Side-chain replacements in an antibody Fv directed at a gammaproteobacterial acyltransferase

The binder covers a surface of strands and loops on a gammaproteobacterial acyltransferase, where hydrophobic side chains lie among lysines and aspartates. All structures and binding effects described here are computed, not measured.

Target sequence: MKGVNVSNPYNLSVGENSGLGINAYLSCVAEVSIGDRVLMGPDVMIFTSDHNWCGIDKTYFNKGMSEAPVTIEDDVWIGARAIILKGIKVGKGATIAAGSVVTKDVESMSVVGGVPAKFIKYK

Starting Fv: VH: EVQLQESGPSLVKPSQTLSLTCSVTGDSDINQAYNWIRKFPGNKLEYMGYIIGYYPTNYNPSLKSRISITRDTSKNQYYLQLNSVTTEDTATYYCARSSDESSLAYWGQGTTLTVSS VL: DVLMTQTPLSLPVSLGDQASISCRSSQSLDLFGGFAFLEWYLQKPGQSPKLLIYKASNRASGVPDRFSGSGSGTDFTLKISRVEAEDLGVYYCFQGSHAPFTFGAGTKLELK

Co-folded model of the target and the binder:
Amino acid sequence: MKGVNVSNPYNLSVGENSGLGINAYLSCVAEVSIGDRVLMGPDVMIFTSDHNWCGIDKTYFNKGMSEAPVTIEDDVWIGARAIILKGIKVGKGATIAAGSVVTKDVESMSVVGGVPAKFIKYK
Amino acid sequence: EVQLQESGPSLVKPSQTLSLTCSVTGDSDINQAYNWIRKFPGNKLEYMGYIIGYYPTNYNPSLKSRISITRDTSKNQYYLQLNSVTTEDTATYYCARSSDESSLAYWGQGTTLTVSS
Amino acid sequence: DVLMTQTPLSLPVSLGDQASISCRSSQSLDLFGGFAFLEWYLQKPGQSPKLLIYKASNRASGVPDRFSGSGSGTDFTLKISRVEAEDLGVYYCFQGSHAPFTFGAGTKLELK
Repeated sequence: MKGVNVSNPYNLSVGENSGLGINAYLSCVAEVSIGDRVLMGPDVMIFTSDHNWCGIDKTYFNKGMSEAPVTIEDDVWIGARAIILKGIKVGKGATIAAGSVVTKDVESMSVVGGVPAKFIKYK
Repeated sequence: EVQLQESGPSLVKPSQTLSLTCSVTGDSDINQAYNWIRKFPGNKLEYMGYIIGYYPTNYNPSLKSRISITRDTSKNQYYLQLNSVTTEDTATYYCARSSDESSLAYWGQGTTLTVSS
Repeated sequence: DVLMTQTPLSLPVSLGDQASISCRSSQSLDLFGGFAFLEWYLQKPGQSPKLLIYKASNRASGVPDRFSGSGSGTDFTLKISRVEAEDLGVYYCFQGSHAPFTFGAGTKLELK
């Protein structure tokens, strides 16, 4: 995909018929596992650690970095510009609305959205 | 219950940098959004931006070149910096935290800043 | 940017009246699944804004049932079935669907 940026690609797995969107950014400090038939809109970001873009929390650096893998299960749809934080499991068949910031696990077959992402409904 | 308290100067001269602190006590949740909002004379509210955890902030484009939102997790504090202020930046400044349900569930009391020579 | 247009800007009432405030957005606030992060806030004199309604129609904890929100897409309404003195102040709609997030200009609910 065009513009895709993956750090540590050895930690990334992508299942069959899945796509990373245009300009996707994946920080694979820990493992990122993407299942089958996962669709992503453009500009999706996935993080596996607690690095701050706008500043530095020295307490976190001194604690040896908080890292956790991200799992995106089968049949997930991730809207444009969504951000997935470390240690998140997105359950099978879930949908993440565009522009959302996912800070907690997403149940299978649910729709979530917003900042931070909130439960909307079951499919 | 979470409480938020804004602090900082009440008067700043034009061209200076405004620096405000939001101190958070009670329930602390790094995974919620911590937002800055200001109210101008005349009651207009402007959303300034947010920070969630250590991830990218989202700034109002009208402020993008002048604004910085940062945090110190060990102190449970969130910071607003606004560079090159003018009299048009005179406002009451609020910090607000999201909940699992809504964008701006908990608000601080606000701190009034006047920009004047 | 999404423009949020509130009408009316000033709403004079008598206590006990029904009040209705409109909020219209320049683009749909509906996210995938037909759901909008449209919120209503009340700011009483000398106080910070307080959440009344989230997700267009859900009352926040502690908000009396005389407040109701409705709408979808670009057209949203807040209703107060019987205005009480404690309801006076400025009402704002807010959209959290599309960054940058935006407020309406406010509606001042005041006594005639």

HC and LC mark the binder's heavy and light chains, and numbering is sequential along each chain. The starting Fv is the first lead.

The HC Pro56Val mutant, altered in CDR-H2, is predicted to bind more strongly than the current lead. Proline lies against target Trp53, whereas valine, in a shifted pose, meets target Ile83 and Val101. A branched aliphatic side chain plausibly suits these hydrophobic partners. Nearby, HC Tyr55 trades target Leu85 for His51. The replacement is kept.

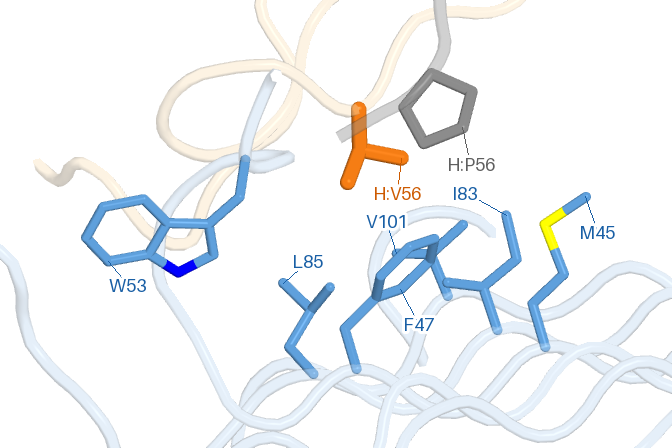
HC Pro56Val near target Trp53, Ile83 and Val101, with the old side chain gray, the new one orange and target residues blue. These views use one predicted model apiece and draw its polar contacts as dashes; some don't hold up in repeat predictions, and the text doesn't count them.

If HC Asn31Gly/LC Phe32Val is tested, it is expected to come out ahead of the current lead. In CDR-H1, glycine preserves the backbone hydrogen bond to target Thr103, so that bond needs no side chain. In CDR-L1, valine retains target Trp77 and Val111 but gives up Thr95, Ala97 and a backbone bond to Lys121. HC Asp29 gains a salt bridge to target Lys104, which may offset these losses. Both replacements are kept, their separate effects unknown.

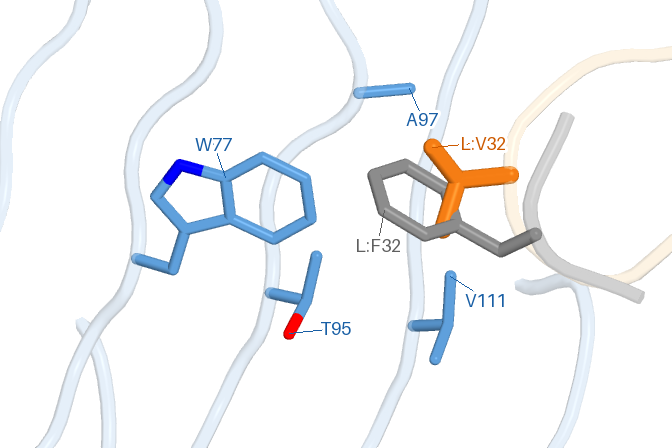
LC Phe32Val beside target Trp77, Thr95, Ala97 and Val111.

HC Ala33Lys/Tyr54Phe brings a large predicted impairment, and the lead stands. In the lead, Ala33 of CDR-H1 grazes target Val115 and Pro116, and Tyr54 of CDR-H2 rests against target Asp50. The mutant cannot be placed reliably. A long, charged lysine may fit poorly by that nonpolar pair, but the lost tyrosine hydroxyl could also matter.

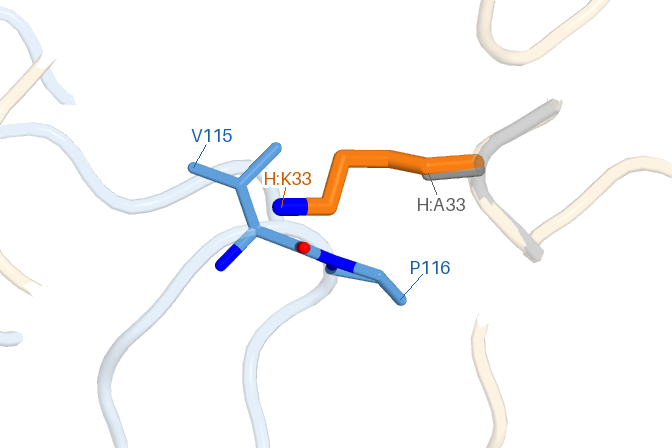
HC Ala33Lys, laid onto the earlier pose, near target Val115 and Pro116.

For HC Ile51Tyr/LC Phe37Leu, the computed change in binding is an increase. HC position 51, in CDR-H2, makes no steady contact as either residue. In CDR-L1, phenylalanine lies against target Gly113, Gly114 and Lys118, which leucine only brushes. Meanwhile HC Ala33 and Ile52 gain contact with target Val115, and Ile52 also with Thr103. The smaller leucine may let the heavy chain seat more closely, though the tyrosine could act indirectly. Both are carried forward.

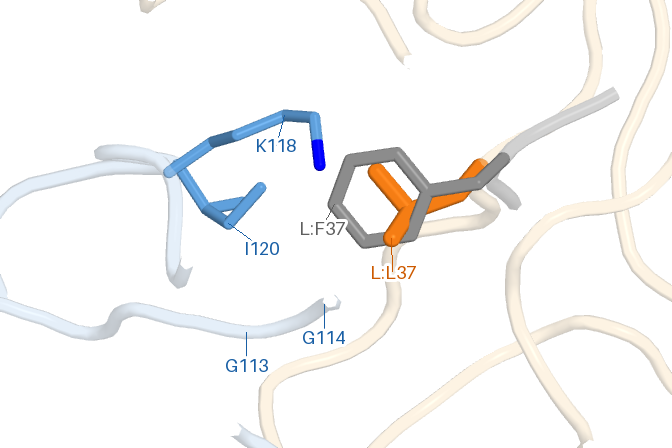
LC Phe37Leu beside target Gly113, Gly114, Lys118 and Ile120.

The modelled grip of HC Ser98Asp/LC Gly33Asn is looser than that of the current lead, and the pair is dropped. In CDR-H3, aspartate keeps serine's contact with target Pro116 and adds a salt bridge to Lys118. In CDR-L1, however, asparagine loses glycine's backbone bond to target Lys121. LC Leu31, LC Val32 and HC Ala33 also part from target Ala97, Trp77 and Val115, respectively. The new charge pair apparently fails to repay these losses.

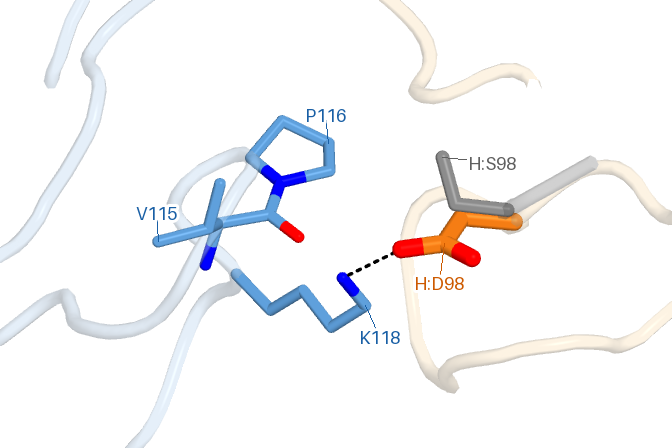
HC Ser98Asp near target Val115, Pro116 and Lys118.

The LC Leu37Trp mutant is a weaker predicted binder than the current lead and is set aside. Tryptophan restores close contact with target Gly113, Gly114 and Lys118, but HC Ile52 loses target Val115 and LC Gly33 loses its bond to Lys121. This single replacement suggests that a bulky ring here improves local packing at the expense of contacts elsewhere.

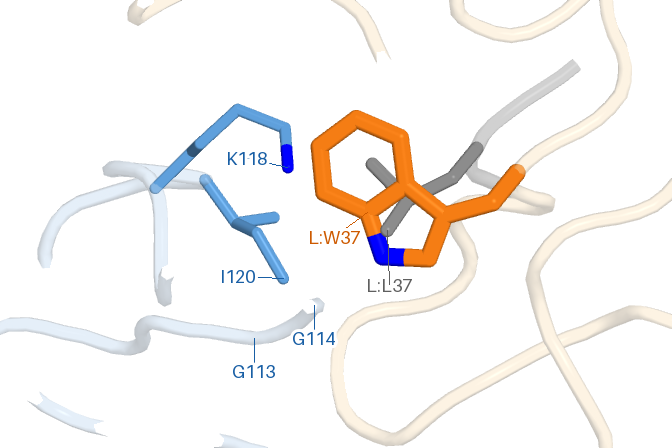
LC Leu37Trp beside target Gly113, Gly114, Lys118 and Ile120.

HC Ile52Lys is expected to fall far behind the current lead, which is retained. This CDR-H2 isoleucine nestles among target Val101, Thr103, Val115 and Pro116, and the lysine mutant has no dependable binding position. Burying a charge in this largely nonpolar patch is the likely cost.

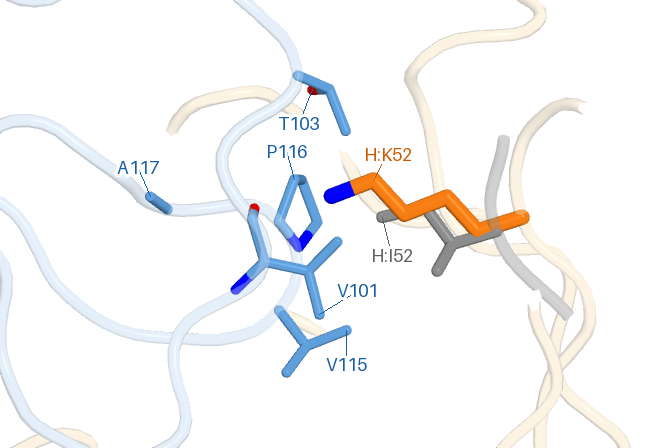
HC Ile52Lys, laid onto the earlier pose, among target Val101, Thr103, Val115 and Pro116.

With HC Tyr50Ala/LC Leu37His, modelled binding is severely impaired, and neither replacement is kept. Histidine goes beyond leucine's light touch, hydrogen-bonding to the backbone of target Gly113 and contacting Lys118. In CDR-H2, though, alanine lacks tyrosine's contact with target Val115. HC Ala33 slips from Val115 to Pro116, and HC Ile52 loses target Val101 and Thr103. Weakened hydrophobic packing probably outweighs the new bond and small gains elsewhere.

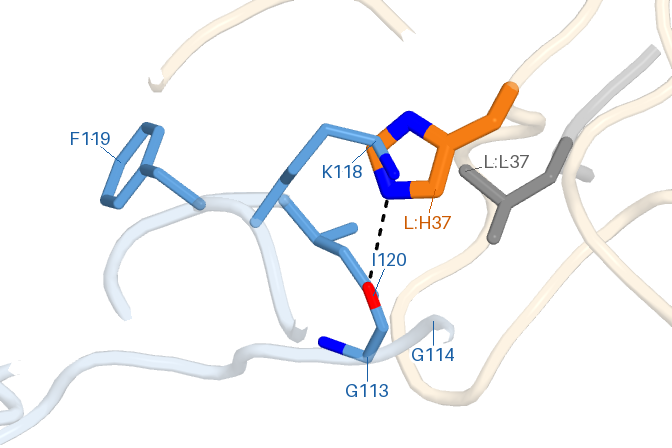
LC Leu37His near target Gly113, Gly114 and Lys118.

For HC Tyr50Trp/Ile52Gly, the prediction is a large decrease in binding, leaving the lead unchanged. Both original side chains meet target Val115, and the mutant's placement is uncertain. Glycine removes isoleucine's hydrophobic surface altogether, while tryptophan may be too large to take over from tyrosine.

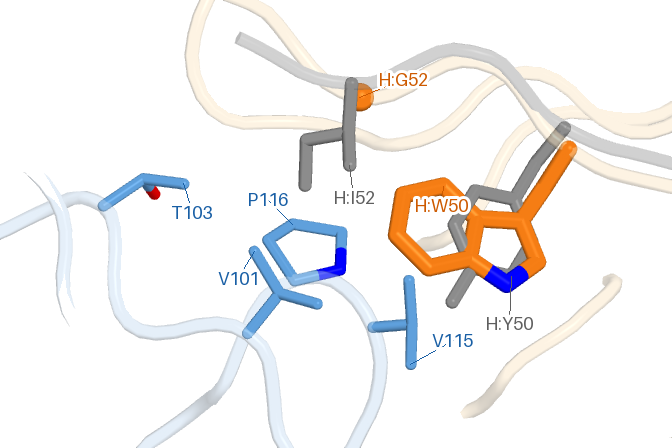
HC Tyr50Trp/Ile52Gly near target Val101, Thr103, Val115 and Pro116.

HC Gly31Ala/LC Leu37Arg is predicted to hold the target far more loosely and is discarded. No trustworthy complex emerges to explain this. Arginine would bring positive charge near target Lys118, and alanine might disturb the backbone that bonds to target Thr103.

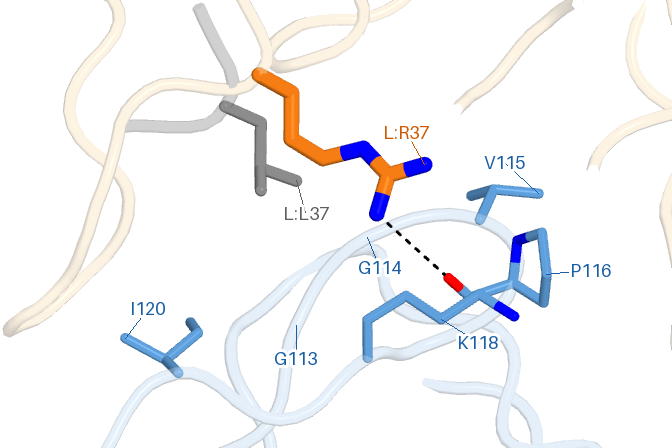
LC Leu37Arg near target Gly113, Gly114, Lys118 and Ile120.

The HC Val56Ile mutant is about equal to the current lead in predicted binding and is not adopted. Isoleucine keeps valine's contact with target Ile83 and also reaches Phe47. The site seems to accept either branched side chain, with no clear reward for the extra carbon.

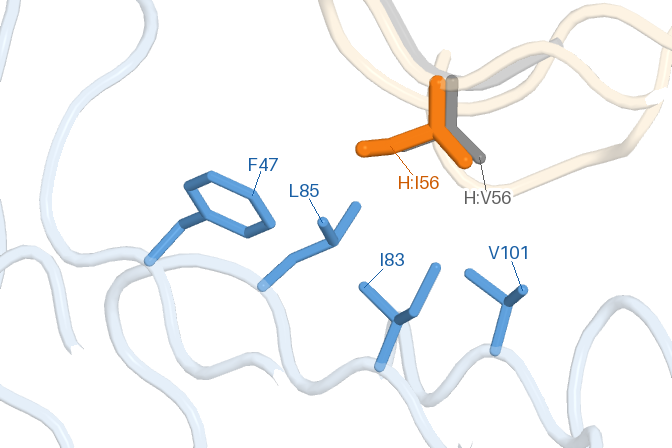
HC Val56Ile near target Phe47, Ile83, Leu85 and Val101.

If HC Gln32Glu/Ile52Tyr is tested, it is expected to trail the current lead by a wide margin, so the lead stays. Gln32 of CDR-H1 only skims target Lys104 and Pro116, whereas Ile52 is closely surrounded. The mutant cannot be positioned with confidence. Glutamate might complement that lysine, so crowding by the tyrosine ring is the likelier cause, although it is not isolated.

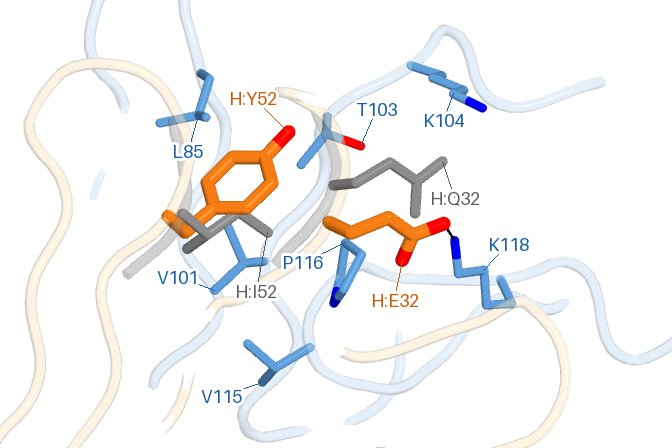
HC Gln32Glu/Ile52Tyr near target Val101, Thr103, Lys104, Val115 and Pro116.

HC Val56Ile/LC Gly33Asp enhances predicted binding and becomes the lead. Isoleucine, like valine, contacts target Ile83. Aspartate gives up glycine's backbone bond and only lightly touches target Lys121, but LC Phe35 gains contact with that lysine, and LC Val32 moves from target Trp77 to Val111. Since Val56Ile alone is neutral, the gain probably depends on the aspartate. A resettled CDR-L1 or attraction to the lysine may contribute, although no salt bridge appears.

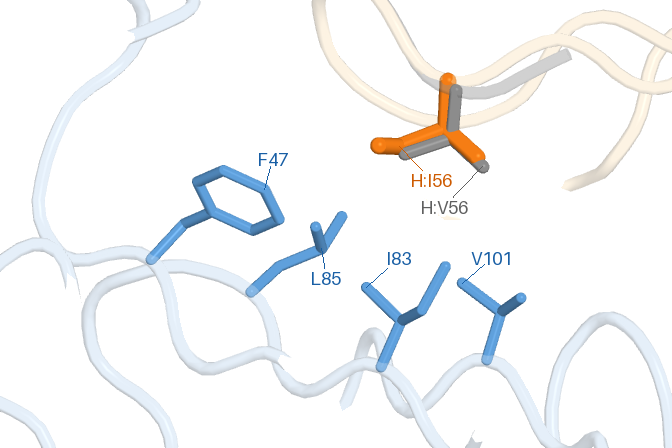
HC Val56Ile beside target Phe47, Ile83, Leu85 and Val101.

For HC Tyr50Thr/Tyr54Glu, computed binding decreases, and the pair is dropped. Threonine scarcely reaches target Val115, and HC Ala33 loses that contact too. Tyr54 lies against target Asp50 and Lys86, whereas glutamate keeps only Asp50 and sets like charges close together. Lost packing and repulsion are both plausible causes.

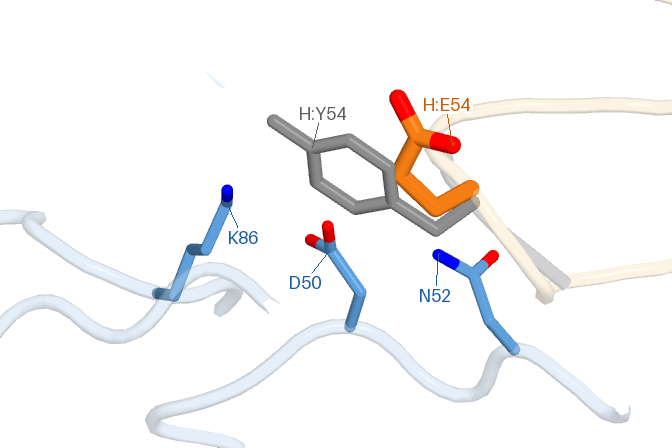
HC Tyr54Glu near target Asp50, Asn52 and Lys86.

The best design carries HC Asn31Gly/Ile51Tyr/Pro56Ile and LC Phe32Val/Gly33Asp/Phe37Leu. It is predicted to bind far better than the starting Fv, with a confidently modelled interface.

Final Fv: VH: EVQLQESGPSLVKPSQTLSLTCSVTGDSDIGQAYNWIRKFPGNKLEYMGYYIGYYITNYNPSLKSRISITRDTSKNQYYLQLNSVTTEDTATYYCARSSDESSLAYWGQGTTLTVSS VL: DVLMTQTPLSLPVSLGDQASISCRSSQSLDLVDGFALLEWYLQKPGQSPKLLIYKASNRASGVPDRFSGSGSGTDFTLKISRVEAEDLGVYYCFQGSHAPFTFGAGTKLELK

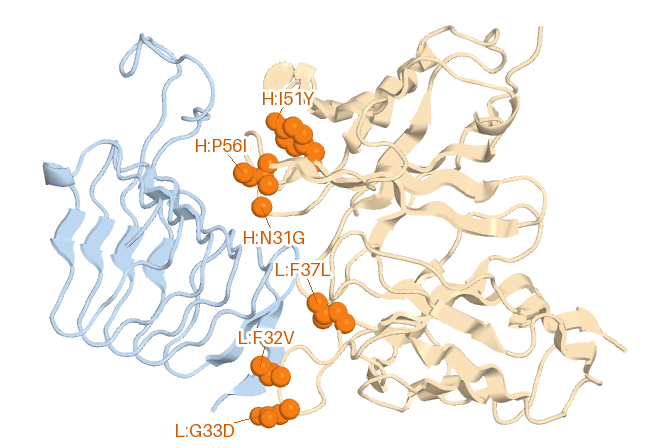
The final complex, with the target pale blue, the binder pale orange and side chains that differ from the start as orange spheres.

The predictions favor hydrophobic cover of target Val115 and its neighbors Val101 and Pro116, centered on HC Ile52 and supported at Val115 by HC Ala33, HC Tyr50 and LC Phe101. Valine or isoleucine suits HC position 56 beside target Ile83, and the tyrosines at HC 54 and 55 cover the loop around target Asp50. In CDR-L1, Leu31, Val32 and Phe35 provide nonpolar contacts in the region of target Val111 and Ile120, with aspartate favored at 33 and a modest leucine at 37. Polar anchors join HC Gly31 to target Thr103, HC Asp100 to target Lys104, and LC Lys55 to the backbone of target Phe119.

The predictions disfavor lysine at HC 52 and tryptophan at LC 37. Evidence from paired replacements also argues against glycine or tyrosine at HC 52, small residues at HC 50, and like charges beside target Asp50 or Lys118. A new hydrogen bond or salt bridge appears to be a poor trade when packing around target Val115 is lost.